Engineer: What is the target, and which two sequences are we starting from?

Analyst: The target is the DnaA N-terminal domain-containing protein from Gemmatimonadota, and the binder is a nanobody. Both are numbered sequentially along the chain.

Target: MTMIPTRWRTLVHDQLESAQRRAQQAERHLADDDGGRALQEAYPAVVAGATIRVWIESPPWQHVMTPEAMHRRVQENLPSLFAALAGMDVQQVLTSPWRTTDARKYVVEARGFIDATAELTAPWLAQK

Starting binder, the first reference: QVQLQESGGGLVQAGGSLRLSCAASGTDVSINGMGWYRQAPGKQREWVAGIFRSGKLVYADFVKGRFTISRDNAKNTVFLQMNSLKPEDTAVYYCNRETLRRWLEPQPWGKGTQVTVSS

This is the structural model for those sequences.
């Protein structure tokens, strides 16, 4: 049973709240018919969720991981649609035009992923 | 592009005080968590203090009530008030964001500000 240092507990809580806020903003951009901005909000939220999932398995205060290994572990934790984007030039993809109907699929997947990550994270953060 | 400019360092005698400033651009300190780090010669950079998006403040154990982190959202600036300084606090001090994205995007460090505490 491992105590989570206050710094890291606070960071994870703040970043999960930020990811949830970004998912909500992505939904607003869809309502405004702006699929591109919706994706630009959703992608960082999903990446934050994937990073938290990696940290549950390999807490950063206990394990040193190379940047390459961390990047690989994060990509392995991305949900299906976003994992396919990570195999591309992500910056180019996120700045390209997006139809709202296409972007909606990603925003829906992002919201479900972040909600599931919050459920996974709650018992982990409750450890003392 | 995130840019960070530290200032306020200097030479001070043990027991003295300094106030460090971190002017940020390309990021919003009111929305992002921010932190202070320090690096002494021959040592690894170490975390000193953080102010998180919620306003929560967290300090490294060695601070022991001597330092206070704060922010001024209107100036997009973060501060470190350093009191009761010891020679062991001698280091270059840096600020940076406290976010998970540090592993995915290169995070430029500023040049830092030198703090030298004489005995």
């Amino acid at each position: 049973m491992t105590m989570i240092p206050t710094r890291w507990r606070t960071l994870v809580h703040d970043q999960l709240e930020s990811a949830q806020r970004r998912a909500q903003q992505a939904e607003r951009h869809l309502a405004d018919d702006d699929g591109g901005r919706a994706l630009q909000e959703a992608y960082p939220a999903v990446v934050a969720g994937a990073t938290i999932r990696v940290w549950i398995e390999s807490p950063p205060w206990q394990h040193v991981m190379t940047p390459e290994a961390m990047h690989r572990r994060v990509q392995e934790n991305l949900p299906s649609l976003f994992a396919a984007l990570a195999g591309m030039d992500v910056q180019q993809v996120l700045t390209s035009p997006w139809r709202t109907t296409d972007a909606r699929k990603y925003v829906v997947e992002a919201r479900g992923f972040i909600d599931a990550t919050a459920e996974l994270t709650a018992p982990w953060l409750a450890q003392k | 592009q995130v840019q960070l400019q530290e200032s306020g360092g200097g030479l001070v005698q043990a027991g003295g005080s300094l106030r460090l400033s971190c002017a940020a651009s390309g990021t919003d300190v009111s929305i992002n968590g921010m932190g202070w780090y320090r690096q002494a010669p021959g040592k690894q950079r170490e975390w000193v203090a953080g102010i998180f998006r919620s306003g929560k403040l967290v300090y490294a154990d060695f601070v022991k009530g001597r330092f206070t982190i704060s922010r001024d959202n209107a100036k997009n600036t973060v501060f470190l008030q350093m009191n009761s300084l010891k020679p062991e606090d001698t280091a270059v001090y840096y600020c940076n964001r406290e976010t998970l994205r540090r592993w995915l995007e290169p995070q430029p460090w500023g040049k830092g500000t030198q703090v030298t505490v004489s005995s």

The structures here are computed, and so are the changes in binding, which come from a model's scoring of predicted interfaces and not from any measurement.

Engineer: The first variant carries the swap L100D, in the binder's CDR3. What happens when that leucine becomes an aspartate?

Analyst: It is predicted to bind far worse, so the reference stays as it is. In the reference, binder L100 sits against target L11, Q15, A48, T51, I52 and W55, and its backbone hydrogen-bonds to target Q15. With D100 the model can't settle on a reliable placement, so there are no new contacts to read. A likely reason is that a charged side chain is a poor replacement for a greasy one beside leucine, isoleucine and tryptophan.

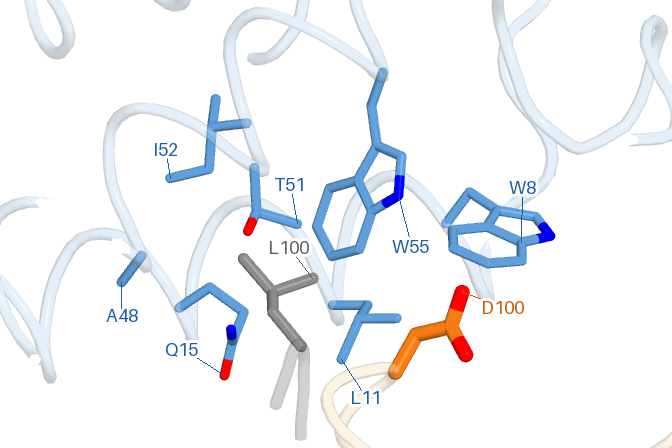
Close-up of L100D, with the old side chain in gray, the new one in orange and target residues W8, L11, Q15, A48, T51, I52 and W55 in blue. Each close-up shows one of several predicted models, with close polar atoms joined by dashes; a bond that most other predictions lack is treated as absent in the text.

Engineer: Next is F52Y, in CDR2. It keeps the aromatic ring and adds a hydroxyl. Does that matter?

Analyst: The variant is predicted to bind better, and it becomes the new reference. Yet the listed contacts at this position don't change: F52 lies against target T10, L11 and D14, and so does Y52. Elsewhere, binder Y37 loses a hydrogen bond to target R7. The hydroxyl may suit a neighbourhood that includes polar T10 and D14, but no new hydrogen bond appears, so the contacts leave the gain largely unexplained.

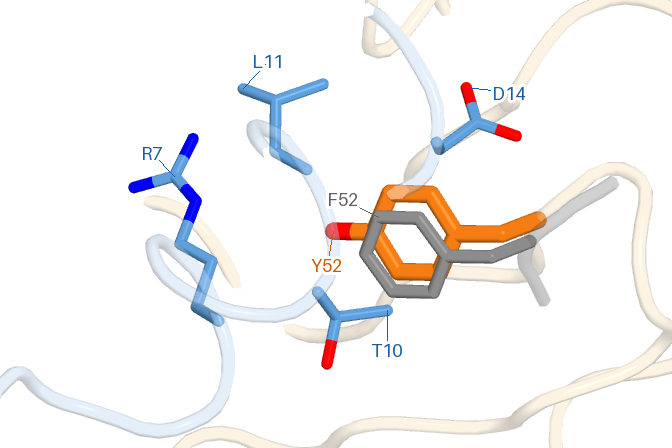
Close-up of F52Y, with target residues R7, T10, L11 and D14.

Engineer: Now T99H, back in CDR3 and right beside L100. How does histidine do in place of threonine?

Analyst: Far worse, by prediction, and the reference holds. Binder T99 makes only light contact with target L11 and Q15 before the swap. Afterwards the model gives no dependable placement for the binder, so H99 can't be assigned contacts. Histidine is much bulkier than threonine, and there may simply be too little room for it next to the target.

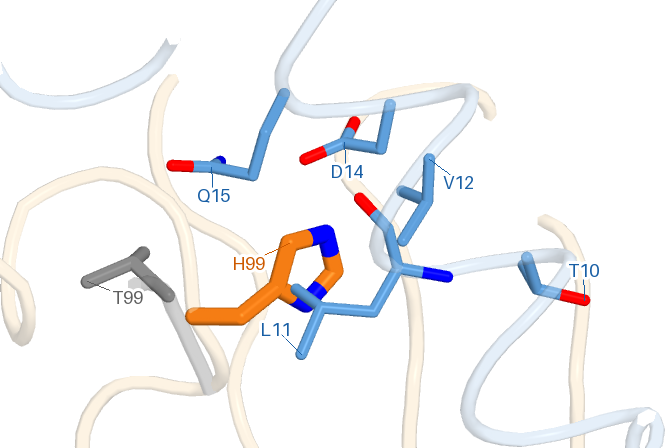
Close-up of T99H, the variant laid onto the earlier design's pose, with target residues T10, L11, V12, D14 and Q15.

Engineer: On the other side of L100 is R101. What does the swap R101M do?

Analyst: This variant is predicted to bind better, and M101 is carried forward in the reference. R101 has no steady contact with the target, whereas M101 rests against target V47 and A48. Binder R102 also no longer sits near target R7, where two positive charges had been close together. The simplest inference is that an uncharged, nonpolar side chain suits valine and alanine better than a charged one does.

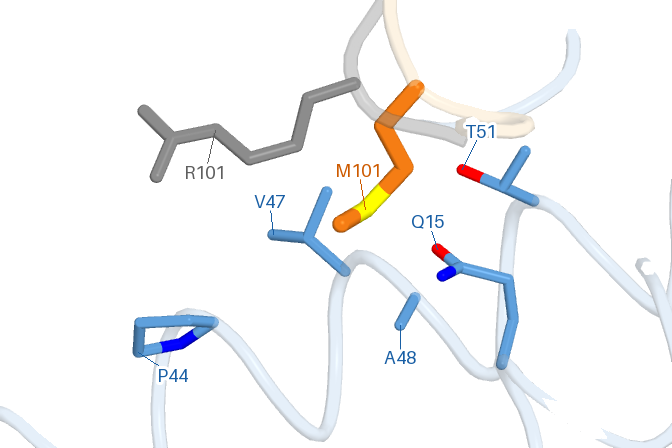
Close-up of R101M, with target residues Q15, P44, V47, A48 and T51.

Engineer: E98D keeps the negative charge in CDR3 but shortens the side chain. Is the charge enough?

Analyst: Apparently not: the variant is predicted to bind worse, and E98 stays. The salt bridge to target R7 survives the swap, and D98 even touches target L11. The differences lie further along the loop. Binder W103 gives up target H71 and V74 and meets W55 instead, while binder L104 picks up H71, including a backbone hydrogen bond. Perhaps the shorter side chain makes the loop settle differently, at a net cost, though the contacts alone don't prove it.

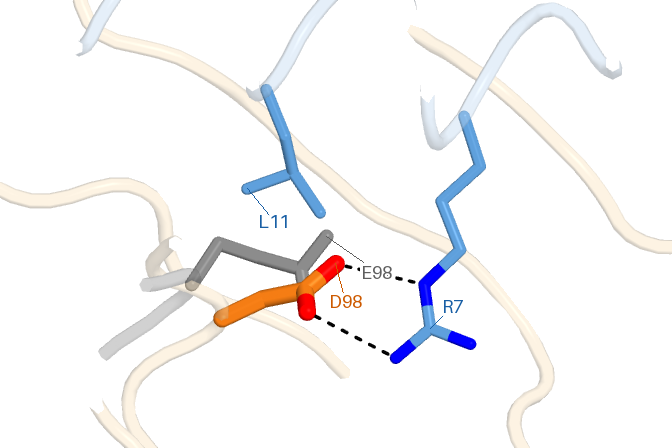
Close-up of E98D, with target residues R7 and L11.

Engineer: Then G33E, in CDR1. Glycine has no side chain to speak of, so this adds both size and a negative charge. What follows?

Analyst: It is predicted to bind worse, and the reference keeps glycine. G33 only grazes target D14. E33 brings a negative charge close to that aspartate, which is negative too. Repulsion between like charges is the probable reason.

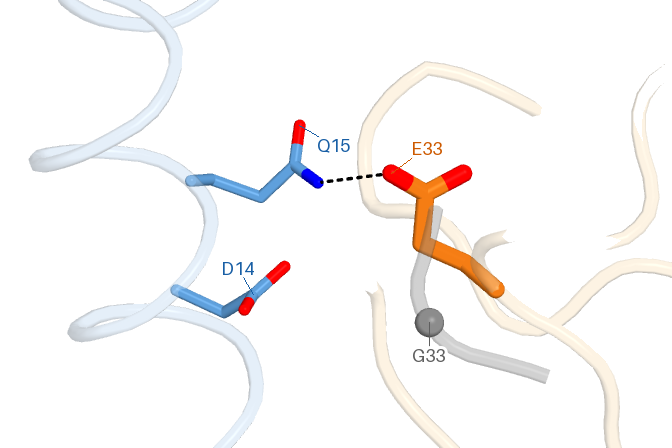
Close-up of G33E, with target residues D14 and Q15.

Engineer: Position 100 comes up again with L100V, which is still nonpolar but smaller. How does it compare with leucine?

Analyst: Better, according to the prediction, so V100 joins Y52 and M101 in the reference. L100 touches target L11, Q15, T51, I52 and W55 in the previous reference; V100 keeps all of those and adds A48, along with a backbone hydrogen bond to Q15. The neighbours change as well. Binder T99 now hydrogen-bonds to Q15, and so does the backbone of E98, although E98 gives up its salt bridge with target R7. Binder R97 also ends up near target R22, a pairing of like charges. Valine's smaller size may let the loop sit closer to Q15 while keeping the nonpolar contact.

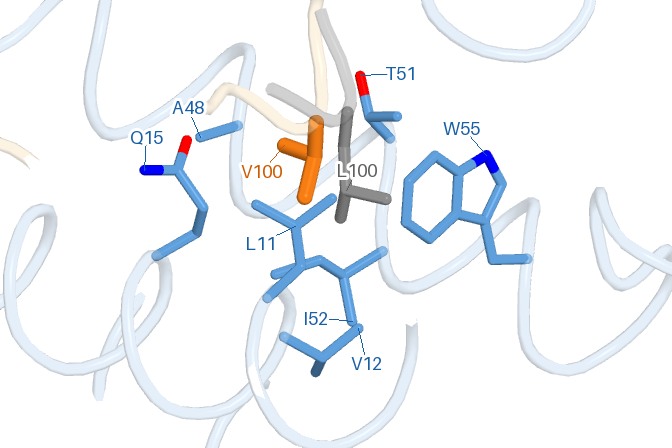
Close-up of L100V, with target residues L11, V12, Q15, A48, T51, I52 and W55.

Engineer: Given that, what about V100E? Target R22 is nearby, so a glutamate might find a partner.

Analyst: It does find one, yet the variant is predicted to bind far worse, and valine stays. E100 forms a salt bridge with target R22 and still touches A48, but it loses L11, Q15, T51, I52 and W55. The hydrogen bonds to Q15 from T99 and from the backbone of E98 go too, even as E98 regains its salt bridge with R7. One new charge pair probably can't repay the loss of so much nonpolar contact.

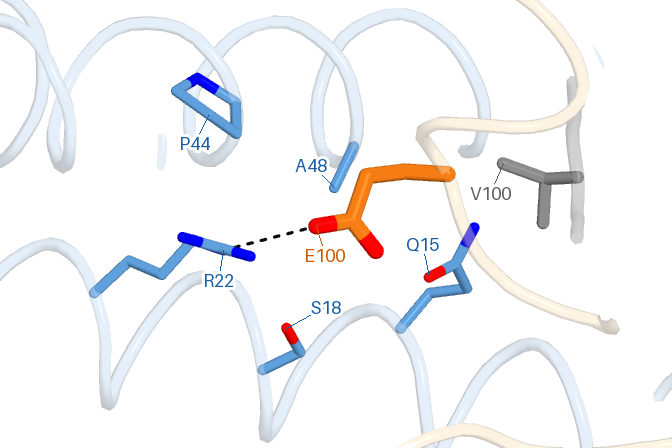
Close-up of V100E, the old binder laid onto the new pose, with target residues Q15, S18, R22, P44 and A48.

Engineer: Moving to CDR2, V58I makes a nonpolar side chain slightly larger. Is there any effect?

Analyst: Essentially none: predicted binding is about the same, so the reference is unchanged. V58 lies against target T6, R7 and T10, and I58 keeps R7 and T10. Around it, Y37 gains a hydrogen bond and E98 a salt bridge, both to target R7, while Y52 loses L11 and K56 loses T10. These gains and losses may roughly cancel.

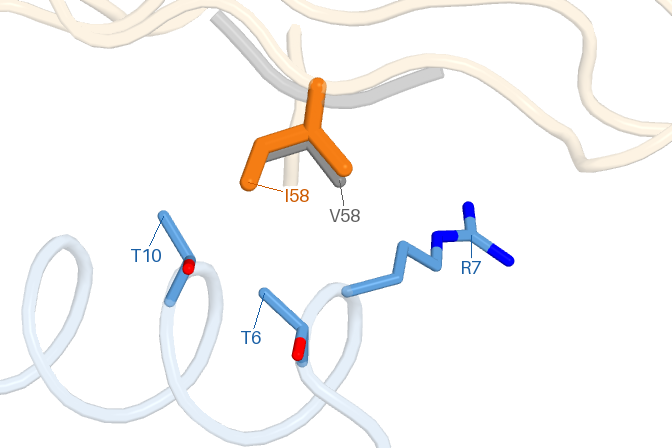
Close-up of V58I, with target residues T6, R7 and T10.

Engineer: Methionine at position 101 is part of the reference now. Does M101I, with a branched side chain, alter anything?

Analyst: Not noticeably. It is predicted to bind about as well as the reference, which stays put. M101 touches target P44, V47 and A48, and I101 touches the same residues. Both side chains are nonpolar and of similar size, which fits the lack of change.

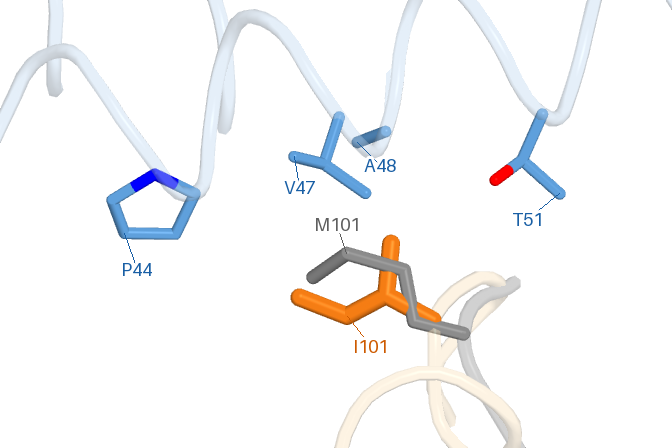
Close-up of M101I, with target residues P44, V47, A48 and T51.

Engineer: Here is another swap at position 100, V100S. Serine is small and polar but uncharged. Where does it land?

Analyst: The variant is predicted to bind worse, though the drop is smaller than with glutamate, and V100 remains. S100 keeps the backbone hydrogen bond to target Q15 and adds one from its side chain. It still touches Q15, T51 and W55 but loses L11, A48 and I52. So the added hydrogen bond doesn't seem to make up for the missing nonpolar contact.

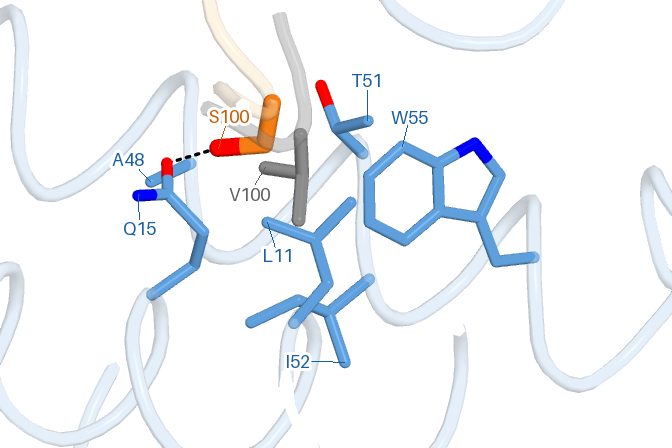
Close-up of V100S, with target residues L11, Q15, A48, T51, I52 and W55.

Engineer: V58T asks a similar question in CDR2, since threonine is close to valine in size but more polar. Does polarity hurt there too?

Analyst: No, predicted binding stays about level, and the reference keeps valine. T58 touches target R7 and T10, as I58 did, and loses only T6. Since the target residues here are themselves polar or charged, a nonpolar side chain is probably not essential.

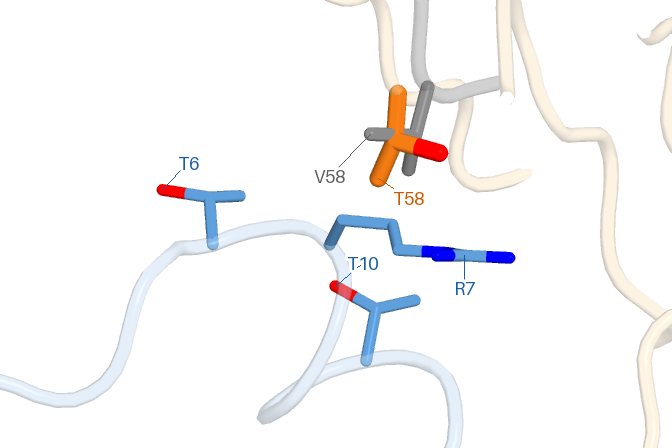
Close-up of V58T, with target residues T6, R7 and T10.

Engineer: What about T99W, a large aromatic residue at the position where histidine was tried?

Analyst: It is predicted to bind far worse, and T99 stays. In the current reference, T99 hydrogen-bonds to target Q15. With W99 the model again finds no placement it can trust, so no contacts can be compared. Tryptophan is bulkier still than histidine, and crowding is the likeliest explanation for both.

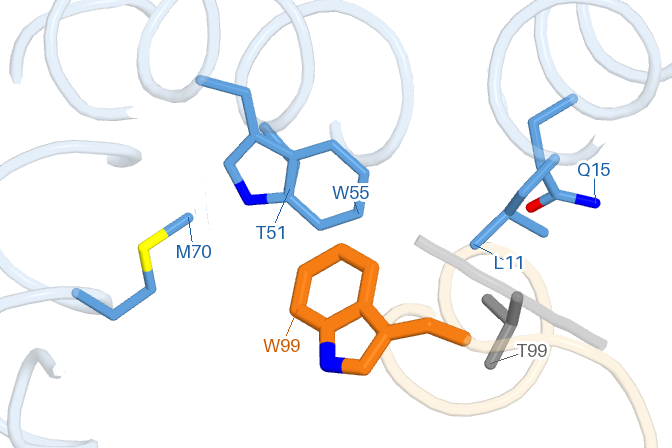
Close-up of T99W, the variant laid onto the earlier design's pose, with target residues L11, Q15, T51, W55 and M70.

Engineer: In CDR2, R53N removes a positive charge that sits near another one, target R21. Is that a relief?

Analyst: The prediction says otherwise: this variant binds far worse, and arginine stays. Despite the like charges, R53 lies against R21. N53 loses that contact, and its backbone hydrogen-bonds to target D14 instead. Elsewhere, the backbone of E98 lets go of Q15 and M101 loses P44, while E98 regains its salt bridge with R7. Asparagine is shorter and may not reach R21, but these changes look too modest to explain so large a drop.

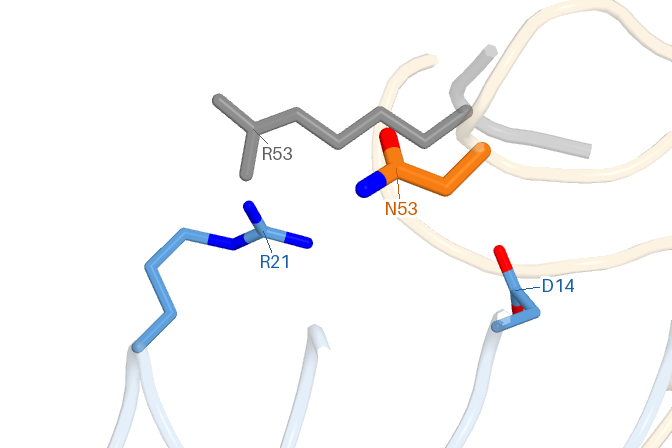
Close-up of R53N, with target residues D14 and R21.

Engineer: K56N, also in CDR2, trades a long charged side chain for a short polar one. Does that cost anything?

Analyst: Very little, since the variant is predicted to bind about the same and the reference doesn't move. K56 rests against target T10, and N56 only brushes it. That contact evidently carries little weight in the prediction.

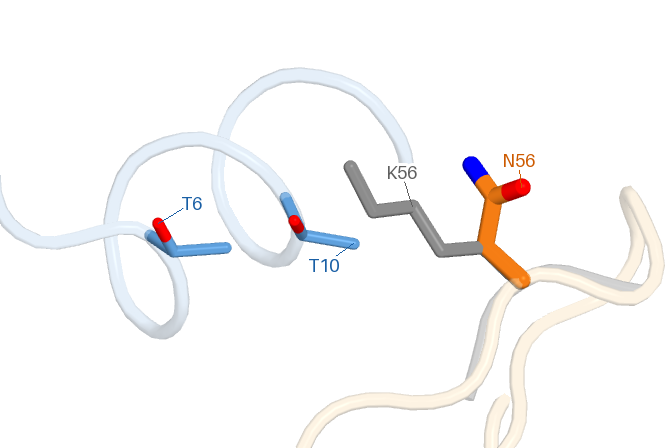
Close-up of K56N, with target residues T6 and T10.

Engineer: And K56Q, which is longer than asparagine and also uncharged?

Analyst: Again there is no real difference in predicted binding, and lysine stays in the reference. Q56 keeps the contact with target T10 and adds a hydrogen bond to it. Even so, the prediction hardly responds, which agrees with the asparagine result: this position seems tolerant.

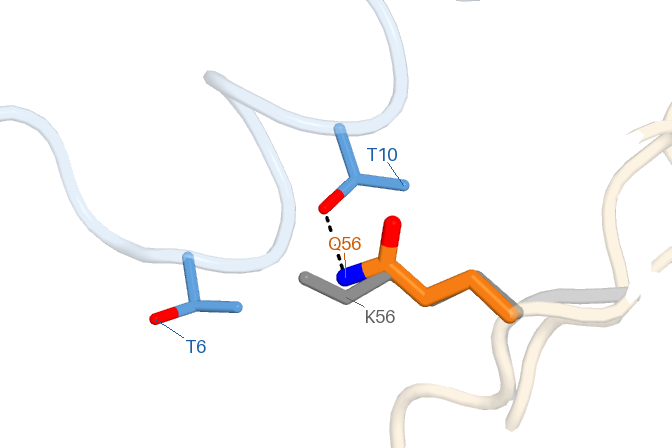
Close-up of K56Q, with target residues T6 and T10.

Engineer: Y52V takes the aromatic ring away from position 52. How much does the ring matter?

Analyst: A great deal, it seems, because the variant is predicted to bind far worse and Y52 stays. V52 still touches target T10 and D14 but loses L11, and the whole binder settles differently. V58 loses T6 and T99 loses its hydrogen bond to Q15, while V100 gains V47 and W103 gains T51 and a backbone hydrogen bond to H71. Valine is much smaller than tyrosine and has no ring, so it probably can't fill the same space.

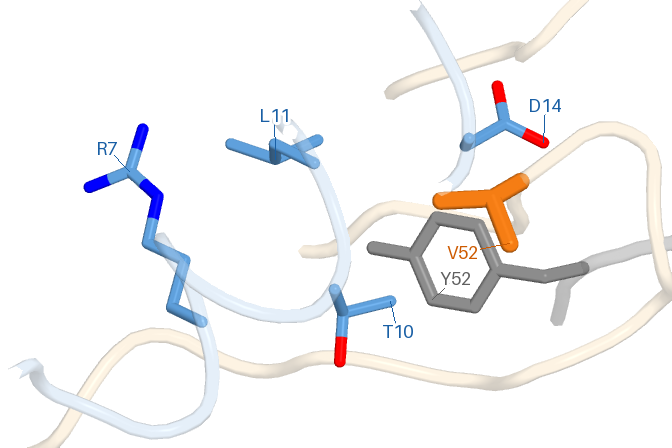
Close-up of Y52V, with target residues R7, T10, L11 and D14.

Engineer: That leaves L104Q, near the end of CDR3. Does a polar side chain matter there?

Analyst: Hardly: it is predicted to bind about the same, so the reference stands. Both L104 and Q104 make only slight contact with target V47. Nearby, E98 regains its salt bridge with target R7 and M101 loses P44. A side chain that touches so little has little to lose.

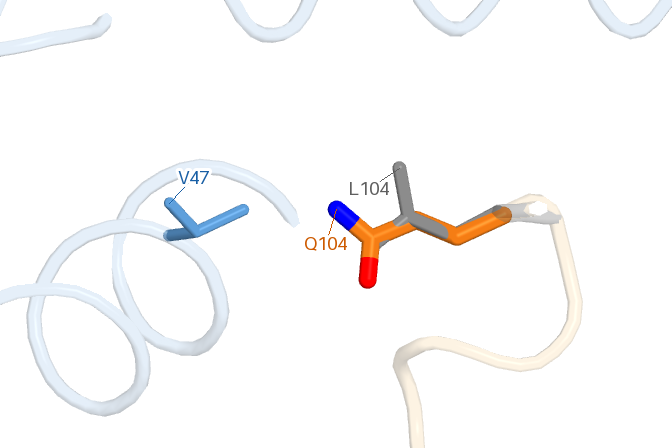
Close-up of L104Q, with target residue V47.

Engineer: So which design is the overall best?

Analyst: It is the reference carrying F52Y, R101M and L100V, which is predicted to bind far better than the starting binder.

Final binder: QVQLQESGGGLVQAGGSLRLSCAASGTDVSINGMGWYRQAPGKQREWVAGIYRSGKLVYADFVKGRFTISRDNAKNTVFLQMNSLKPEDTAVYYCNRETVMRWLEPQPWGKGTQVTVSS

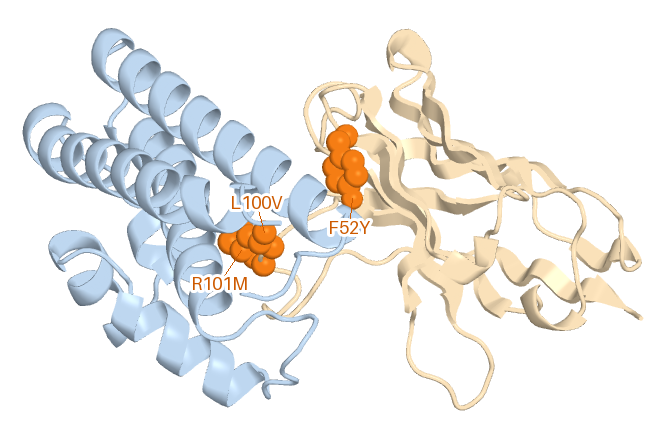
The whole final complex, with the target in pale blue, the binder in pale orange and the side chains that differ from the start as orange spheres.

Engineer: What, then, does this target want from a binder?

Analyst: The predictions favor a nonpolar centre in CDR3. Position 100, facing target L11, A48, I52 and W55, wants a medium-sized nonpolar side chain, with valine ahead of leucine. Serine is worse there, and aspartate and glutamate are far worse, even when glutamate gains a salt bridge. Position 101, against P44, V47 and A48, favors methionine or isoleucine; arginine did less well.

Position 99 favors small threonine, and bulky histidine or tryptophan should be avoided. Position 98 favors glutamate over aspartate, for reasons the contacts leave unclear.

In CDR2, position 52 needs an aromatic ring beside T10, L11 and D14, with tyrosine ahead of phenylalanine and valine a poor choice. Position 53 favors arginine over asparagine, though the contacts don't fully show why. In CDR1, position 33 is better without a negative charge near D14.

Positions 56, 58 and 104 tolerate the swaps tried, so they offer freedom more than gain. Binder W103 touches V47, M70, H71 and V74 and hydrogen-bonds to T51 in the final design, but it was never varied, so its importance remains a guess.